# Designing a minibinder against a probable prefoldin subunit 6

The target was a probable prefoldin subunit 6 from Tylenchina, possibly just one domain of the protein.

Target sequence: MESLENLKSSFDQDVEKMRQLERDRTRCITNRKQLESQMTENRMVKEELDRLEEGAEVFKLIGPVLVKQELGEAKENVQKRIDYIQKEIERTELTLTEAAKNIEDHKESIEKTRNKLRQAIEKNAA

The starting design was a minibinder of 66 residues: RRMRARRVGPNVVVVDVDGPDDDAALREAFAAAQEAFPDYVLPIAIKRPLPGGSVRYKFILHDPDQ

In silico complex, binder last:
């Protein structure tokens, strides 16, 4: 009874831990998708800026107002944003790899606790 | 001024304007692009002179759900 109750509590804690790990992984996948979309958009902007001839003018929407931007500064700012997003994608990929490993490692713990609980139930039934 | 926005790429819309190149023309071109593509934000505009005296405004479309 006391041993069975402890095994059930341990199994319930393992299950709850797995659910948290899965939620964390899903959050990472969603974040990666958003970063990849932002990267695609920013690279398209960079391509448009790189095609500009002298005499072209660039404006950025700041609040409700279109504000003129110096072309060299506009190119530099977009490149800095691309570099930042690339680093964030790399961090997210490392986090996702770690999340997947944590889930795999935890599957072993759940299986062990499940088997101990199953054996304890079978002993009591007998 | 009669302005028509047309999509020329996956994230690019153009509005060509005849006449004076002033702040009103930029705002009217932006409004035309925004009205034609109401589900997008237009964070960047690029103004370029064309042969023959017209001005081309390119707007970059941003999908706010991305």
């Amino acid at each position: 009874m006391e041993s069975l109750e402890n095994l059930k509590s341990s199994f319930d804690q393992d299950v709850e831990k797995m659910r948290q790990l899965e939620r964390d992984r899903t959050r990472c996948i969603t974040n990666r998708k958003q970063l990849e979309s932002q990267m695609t958009e920013n690279r398209m902007v960079k391509e448009e800026l790189d095609r500009l001839e002298e005499g072209a003018e660039v404006f950025k929407l700041i609040g409700p107002v279109l504000v003129k931007q110096e072309l060299g500064e506009a190119k530099e700012n977009v490149q800095k944003r691309i570099d930042y997003i690339q680093k964030e994608i790399e961090r997210t990929e490392l986090t996702l790899t770690e999340a997947a490993k944590n889930i795999e490692d935890h599957k072993e713990s759940i299986e062990k606790t499940r088997n101990k609980l199953r054996q304890a139930i079978e002993k009591n039934a007998a | 001024r009669r302005m028509r926005a047309r999509r020329v790429g996956p994230n690019v819309v153009v509005v060509d304007v005849d006449g004076p190149d002033d702040d009103a023309a930029l705002r009217e071109a932006f409004a035309a692009a925004q009205e034609a593509f109401p589900d997008y934000v237009l964070p960047i505009a690029i103004k370029r002179p064309l042969p023959g005296g017209s001005v081309r405004y390119k707007f970059i479309l941003h999908d706010p759900d991305q």

The site combined a helical stretch of the target (Ser37, Glu41, Met44, Val45, Glu48, Leu49), a loop (Leu52 to Ala56) and strand residues (Glu57, Val58, Phe59, Leu61, Leu66). Initially, the binder's third strand formed backbone hydrogen bonds with target Glu57, Phe59 and Leu61. Its helix rested on the target's strands, and its fourth strand faced the helical stretch.

All structures and binding outcomes here were computed, not measured. Each step modified the best design so far and was compared with it.

## Step 1: Positions 49, 61 and 66

Changing the binder's proline 49 to glutamate, leucine 61 to histidine and glutamine 66 to tyrosine decreased its predicted affinity. Gln66 had hydrogen-bonded to target Ser37, whereas the tyrosine lay against target Gln38. Position 49 lost its faint contact with target Gly55, and position 61 remained marginal. The missing hydrogen bond may have mattered, but the substitutions could not be separated.

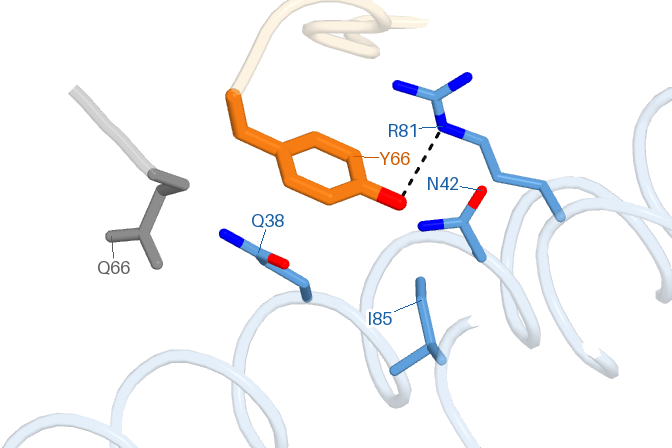
Binder glutamine 66 (gray, overlaid on the new pose) to tyrosine (orange), with target Gln38, Asn42, Arg81 and Ile85 (blue). Only one of the repeated predictions is pictured each time, with dashes for its possible hydrogen bonds; the description keeps to bonds found in a majority of the models.

## Step 2: Positions 42 and 61

Leucine 42 to tryptophan with leucine 61 to alanine likely made a poorer binder than the starting design. Despite its size, Trp42 only grazed target Leu61, as leucine had, while Ala61 lost a weak contact with target Glu41. New packing appeared against target Glu48, Ala56 and Val58, so the contacts did not readily explain the decline.

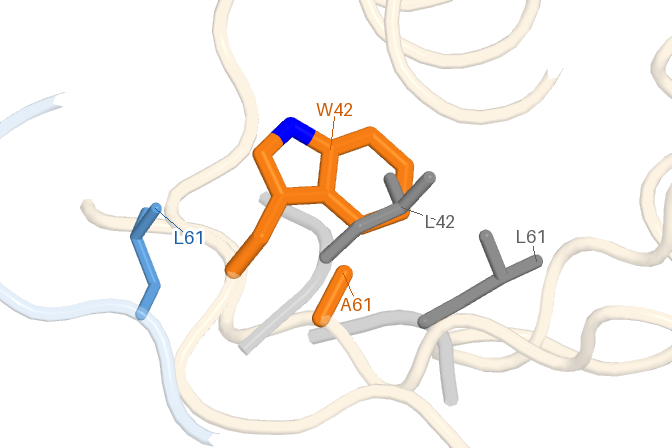
Binder leucine 42 to tryptophan and leucine 61 to alanine, with target Leu61.

## Step 3: Positions 26 and 30

Per the model, leucine 26 to lysine with phenylalanine 30 to tyrosine probably impaired recognition. Both belonged to the binder's helix. Lys26 still lay on target Phe59 and Leu66, while Tyr30 kept target Leu61 but lost Leu66. Burying a charge or hydroxyl against nonpolar residues costs favorable interactions with water, which may have outweighed the packing gained elsewhere.

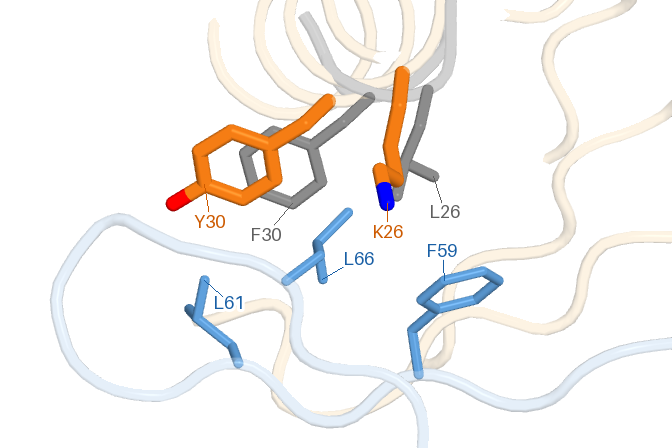
Binder leucine 26 to lysine and phenylalanine 30 to tyrosine, with target Phe59, Leu61 and Leu66.

## Step 4: Positions 11 and 42

Introducing asparagine 11 to phenylalanine and leucine 42 to tryptophan lowered the expected affinity. Asn11, in a binder loop, had rested on target Met44, and Leu42 had brushed target Leu61. The variant could not be placed reliably on the target, so the effect of either aromatic ring remained unknown.

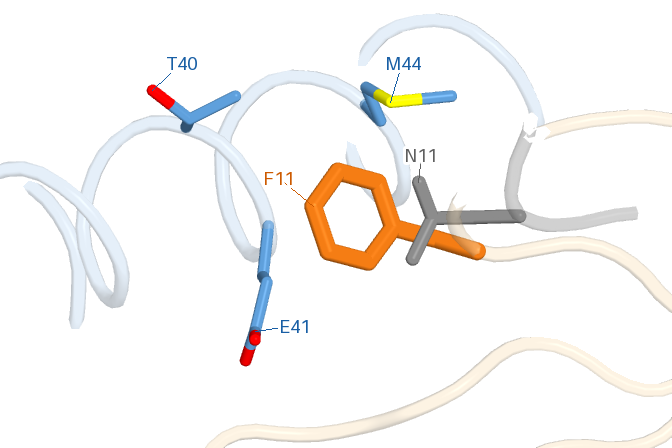
Binder asparagine 11 to phenylalanine, with target Thr40, Glu41 and Met44.

## Step 5: Positions 36, 58 and 65

Alanine 36 to valine, lysine 58 to arginine and aspartate 65 to asparagine likely gave a far poorer binder. Of the original residues, only Lys58, on the fourth strand, had engaged the target steadily, through a salt bridge to its Glu48. The modelled complex was too uncertain to show whether arginine kept that bridge or which substitution was responsible.

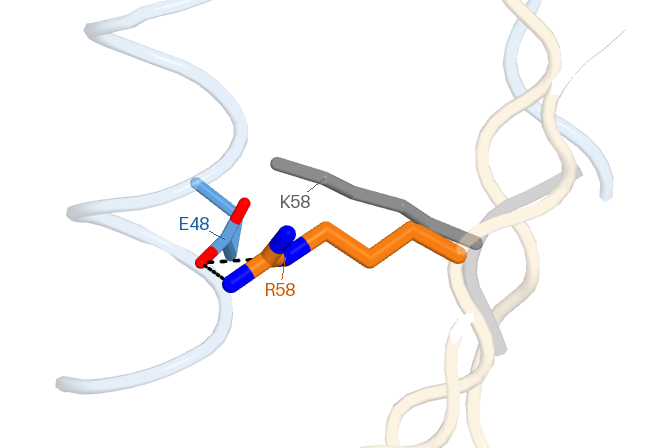
Binder lysine 58 to arginine, with target Glu48.

## Step 6: Positions 60 and 61

In the model, isoleucine 60 to valine with leucine 61 to methionine probably weakened recognition. On the binder's fourth strand, Ile60 had packed against target Val45, while its neighbor hardly reached target Glu41. Valine offers less nonpolar surface than isoleucine, but without a dependable binding geometry that explanation was tentative.

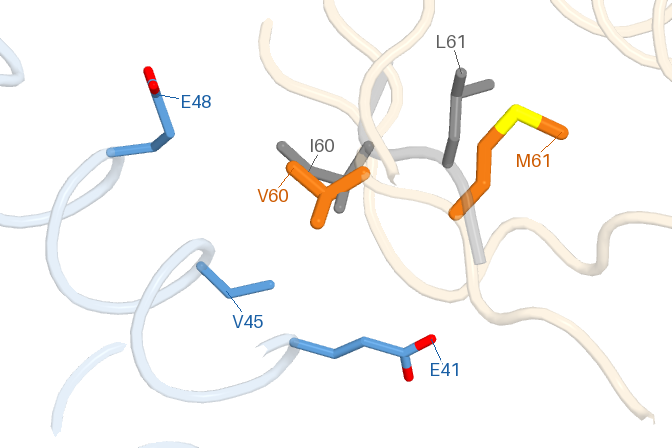
Binder isoleucine 60 to valine and leucine 61 to methionine, with target Glu41, Val45 and Glu48.

## Step 7: Positions 43 and 47

Changing proline 43 to glutamate and lysine 47 to arginine increased the predicted affinity. Both lay on the binder's third strand. Arg47 preserved the backbone hydrogen bond and salt bridge with target Glu57, and the contact with target Phe59. Position 43 gave up its backbone bond to target Leu61 and only skimmed target Asn42 and Val45.

Meanwhile, binder Leu42 settled onto target Leu61, and binder Ile44 onto target Val45 and Leu49, although binder Asn11 and His62 loosened their contacts. Removing the rigid proline may have let the strand pack better, but neither substitution was tested alone. Both were carried forward.

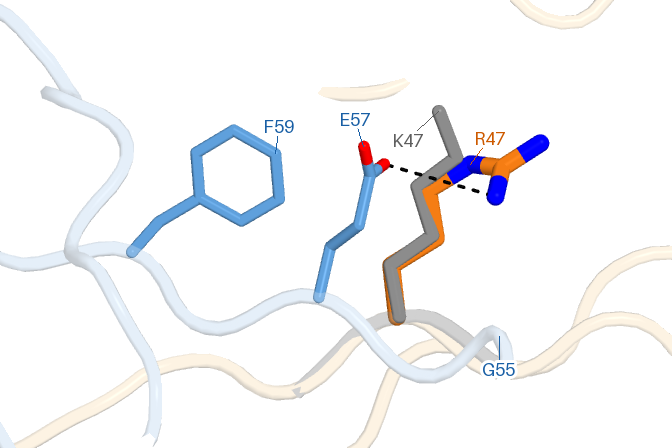
Binder lysine 47 to arginine, with target Gly55, Glu57 and Phe59.

## Step 8: Positions 9, 11 and 62

Glycine 9 to alanine, asparagine 11 to histidine and histidine 62 to arginine likely left a weaker binder than the step 7 design. Position 9, on the first strand, stayed clear of the target. His11 lost asparagine's light contacts with target Glu41 and Met44, and Arg62 approached Glu41 without forming a salt bridge. These small differences offered no clear cause.

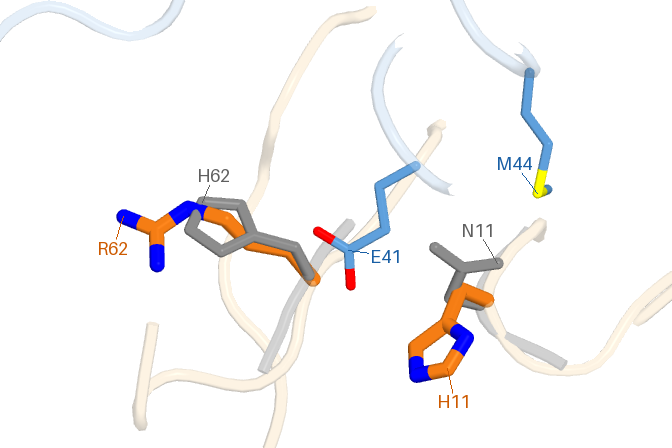
Binder asparagine 11 to histidine and histidine 62 to arginine, with target Glu41 and Met44.

## Step 9: Positions 44, 48 and 62

According to the model, isoleucine 44 to valine, arginine 48 to methionine and histidine 62 to arginine probably impaired recognition. Ile44 had packed against target Val45, Leu49 and Val58, but the shorter valine merely grazed target Val58 and Phe59. Met48 retained arginine's contact with target Leu52, and position 62 stayed peripheral. Lost hydrophobic packing at position 44 was the most plausible cause.

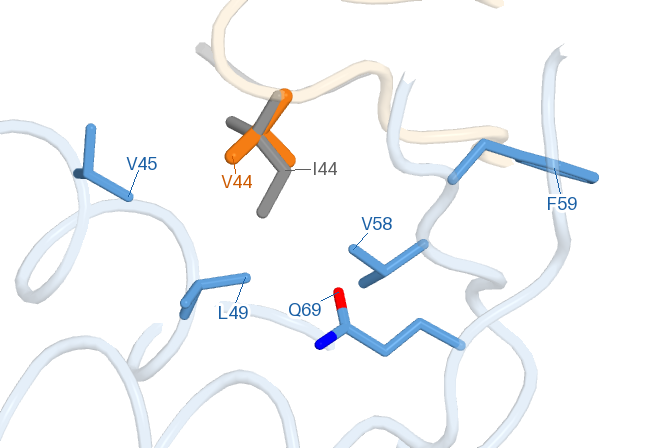
Binder isoleucine 44 to valine, with target Val45, Leu49, Val58, Phe59 and Gln69.

## Step 10: Positions 9, 47 and 62

Introducing glycine 9 to alanine, arginine 47 to lysine and histidine 62 to arginine reduced the computed affinity. Lys47 maintained arginine's interactions with target Glu57 and Phe59, so the positive charge still had its partner. Neither Ala9 nor Arg62 touched the target steadily, and binder Gln66 lost its hydrogen bond to target Ser37. No single substitution could be blamed.

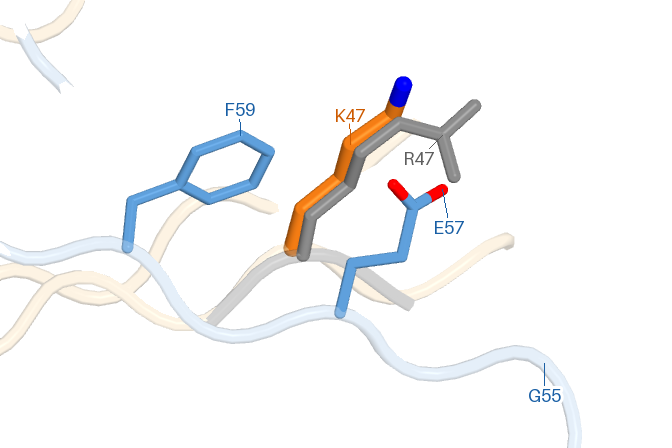
Binder arginine 47 to lysine, with target Gly55, Glu57 and Phe59.

## Step 11: Positions 42, 43 and 44

Leucine 42 to tyrosine, glutamate 43 to leucine and isoleucine 44 to phenylalanine likely produced a much poorer binder. Tyr42 still rested on target Leu61, and Leu43 only brushed target Val45. Phe44 kept target Val45 and Val58 but lost Leu49. The bonds from binder Lys58 to target Glu48 and binder Gln66 to target Ser37 also disappeared, suggesting that the bulky rings may have shifted the fit.

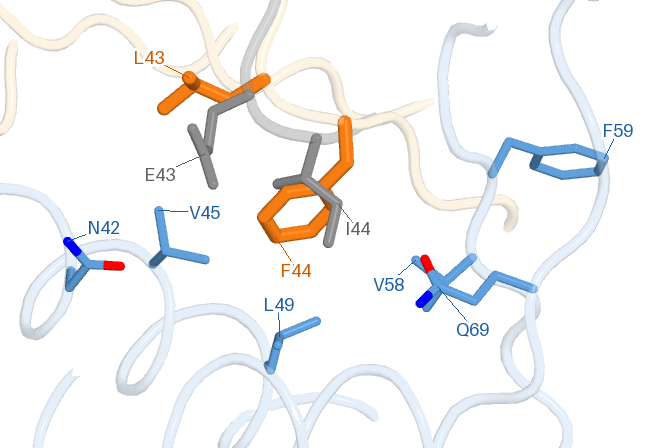
Binder isoleucine 44 to phenylalanine and glutamate 43 to leucine, with target Asn42, Val45, Leu49, Val58, Phe59 and Gln69.

## Step 12: Positions 9 and 60

Per the model, glycine 9 to alanine with isoleucine 60 to valine probably hindered recognition. Ala9 made no lasting contact, and Val60 touched target Val45 and Glu48 just as isoleucine had. Binder Asn11 gained packing on target Met44, but binder Ile44 lost target Val45. Any harm was therefore possibly indirect, through altered packing nearby.

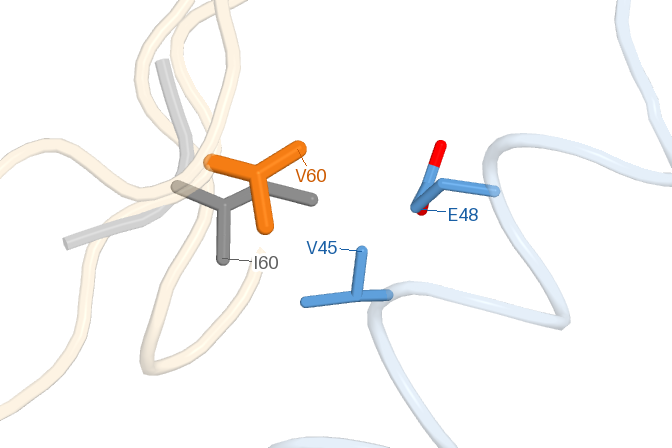
Binder isoleucine 60 to valine, with target Val45 and Glu48.

## Step 13: Positions 44, 58 and 62

Changing isoleucine 44 to valine, lysine 58 to arginine and histidine 62 to arginine decreased the predicted affinity. Arg58 preserved the salt bridge to target Glu48. However, Val44 replaced isoleucine's firm packing with glancing contacts, and position 62 moved from the edge of target Glu41 toward the positively charged target Arg81. Looser packing and charge repulsion could both have contributed.

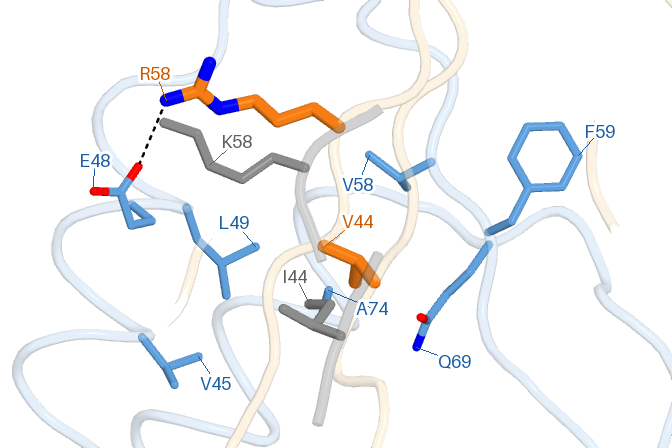
Binder isoleucine 44 to valine and lysine 58 to arginine, with target Val45, Glu48, Leu49, Val58, Phe59, Gln69 and Ala74.

## Step 14: Positions 43, 47 and 58

Glutamate 43 to leucine, arginine 47 to lysine and lysine 58 to arginine likely made a better binder than the best design so far. Leu43 packed against target Val45, a nonpolar partner that glutamate had scarcely reached. Lys47 stayed paired with target Glu57, though no longer packed on Phe59, and Arg58 held the bridge to target Glu48.

Binder Val12 gained target Glu41 and Met44, and binder Ile46 gained target Glu48, while binder Gln66 lost its bond to target Ser37. Broader packing with the salt bridges intact may explain the gain. Each substitution had also appeared in a losing variant, so the credit belonged to the combination, which was carried forward.

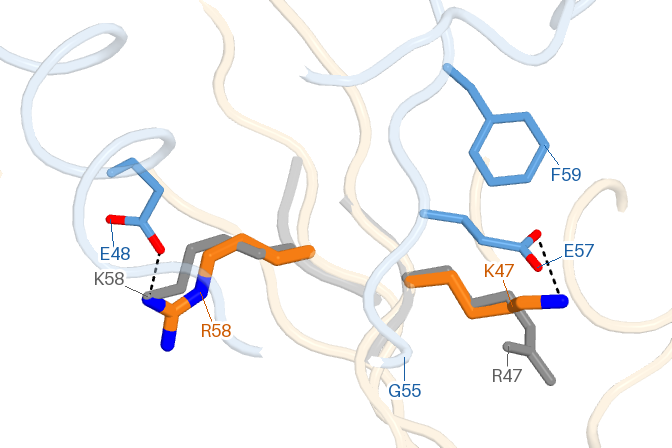
Binder arginine 47 to lysine and lysine 58 to arginine, with target Glu48, Gly55, Glu57 and Phe59.

## Step 15: Positions 11, 44 and 62

In the model, asparagine 11 to histidine, isoleucine 44 to valine and histidine 62 to arginine probably impaired recognition relative to step 14. Position 11 exchanged a hydrogen bond to target Ser37 for packing on target Met44. Val44 kept target Val45 but lost Leu49 and Val58, and binder Val12 and Ile46 also shed contacts. Arg62 turned histidine's hydrogen bond with target Glu41 into a salt bridge, which apparently could not compensate.

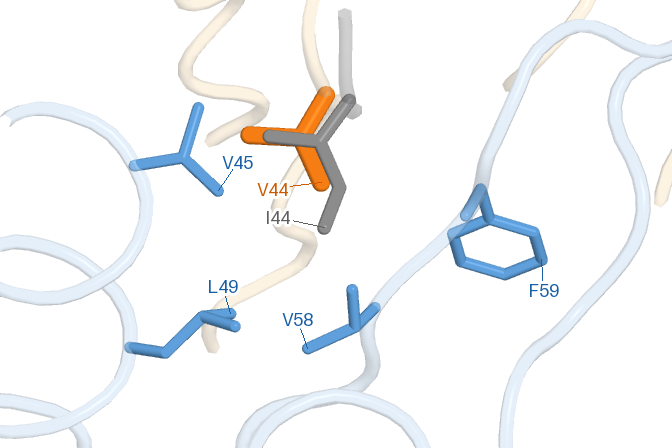
Binder isoleucine 44 to valine, with target Val45, Leu49, Val58 and Phe59.

## Step 16: Positions 42 and 43

Introducing leucine 42 to phenylalanine and leucine 43 to histidine sharply lowered the expected affinity. Phe42 only skimmed target Leu61. His43 regained a backbone hydrogen bond to that residue but gave up leucine's packing on target Val45, and binder Ile44 lost target Val45 and Leu49. As in step 7, this hydrophobic packing seemed more valuable than the backbone bond.

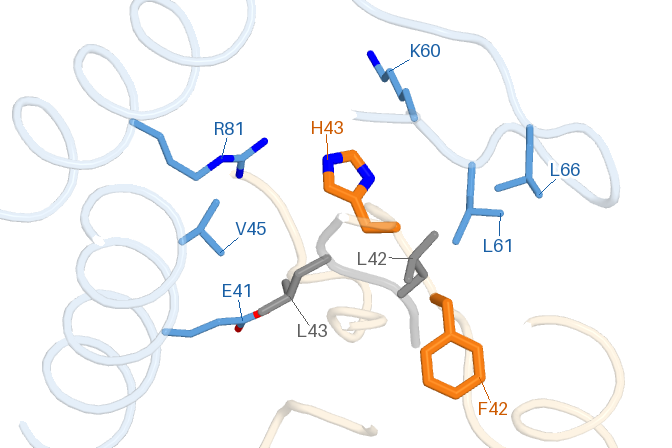
Binder leucine 43 to histidine and leucine 42 to phenylalanine, with target Glu41, Val45, Lys60, Leu61, Leu66 and Arg81.

## Step 17: Positions 11 and 44

Asparagine 11 to histidine with isoleucine 44 to valine likely gave a far poorer binder than the best design so far. His11 lay against target Glu41 and Met44 instead of bonding to Ser37, and Val44 again lost target Leu49 and Val58. Step 15 differed only by having Arg62 and fared less badly, so that arginine's salt bridge may have cushioned the loss.

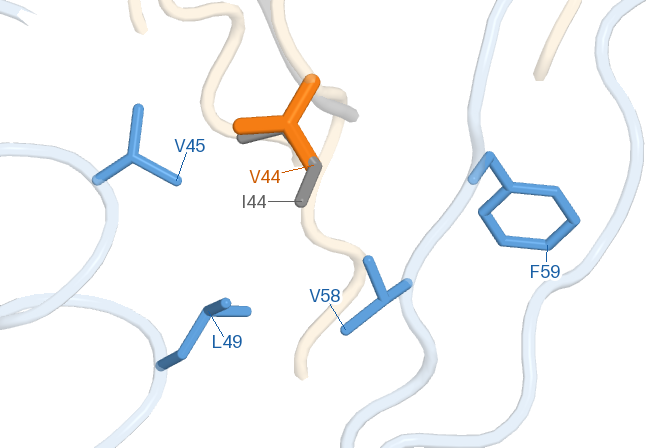
Binder isoleucine 44 to valine, with target Val45, Leu49, Val58 and Phe59.

## The resulting design

The step 14 design was the best overall: RRMRARRVGPNVVVVDVDGPDDDAALREAFAAAQEAFPDYVLLIAIKRPLPGGSVRYRFILHDPDQ

Its net changes were proline 43 to leucine and lysine 58 to arginine. It was predicted to bind far better than the starting design, with a confidently modelled interface.

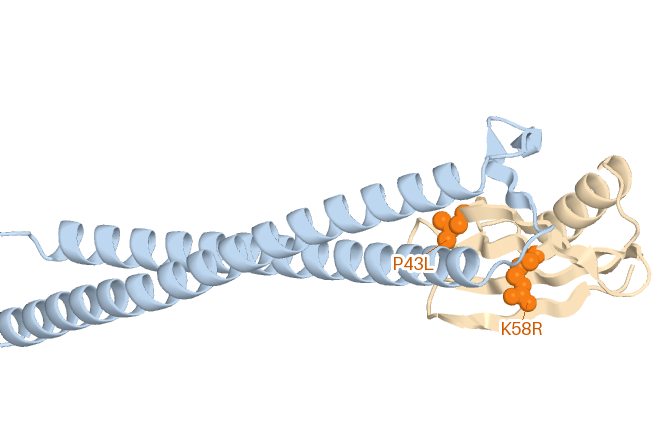
The final complex, with the target pale blue, the binder pale orange and side chains differing from the start as orange spheres.

## What this target wants from a binder

The predictions favored a strand paired with the target's backbone, through binder Ala45 to target Phe59 and binder Lys47 to target Glu57. Around it they favored nonpolar side chains: binder Ile44 on target Val45, Leu49 and Val58, binder Leu43 on Val45, and binder Leu26 and Phe30 over the target's Phe59, Leu61 and Leu66 patch. Binder Val12, Ile46 and Ile60 extended the packing along the target's helical stretch.

The favored designs also carried lysine or arginine at binder positions 47 and 58, opposite target Glu57 and Glu48. In the final design, binder Asn11 and His62 added hydrogen bonds to target Ser37 and Glu41.

The predictions argued against valine or phenylalanine at binder position 44, aromatic rings at 42, valine at 60, and polar groups at 26 and 30. Each was tested only alongside other substitutions, so these are patterns rather than isolated effects. The most consistent support was for keeping isoleucine at 44, packed against the target's nonpolar residues.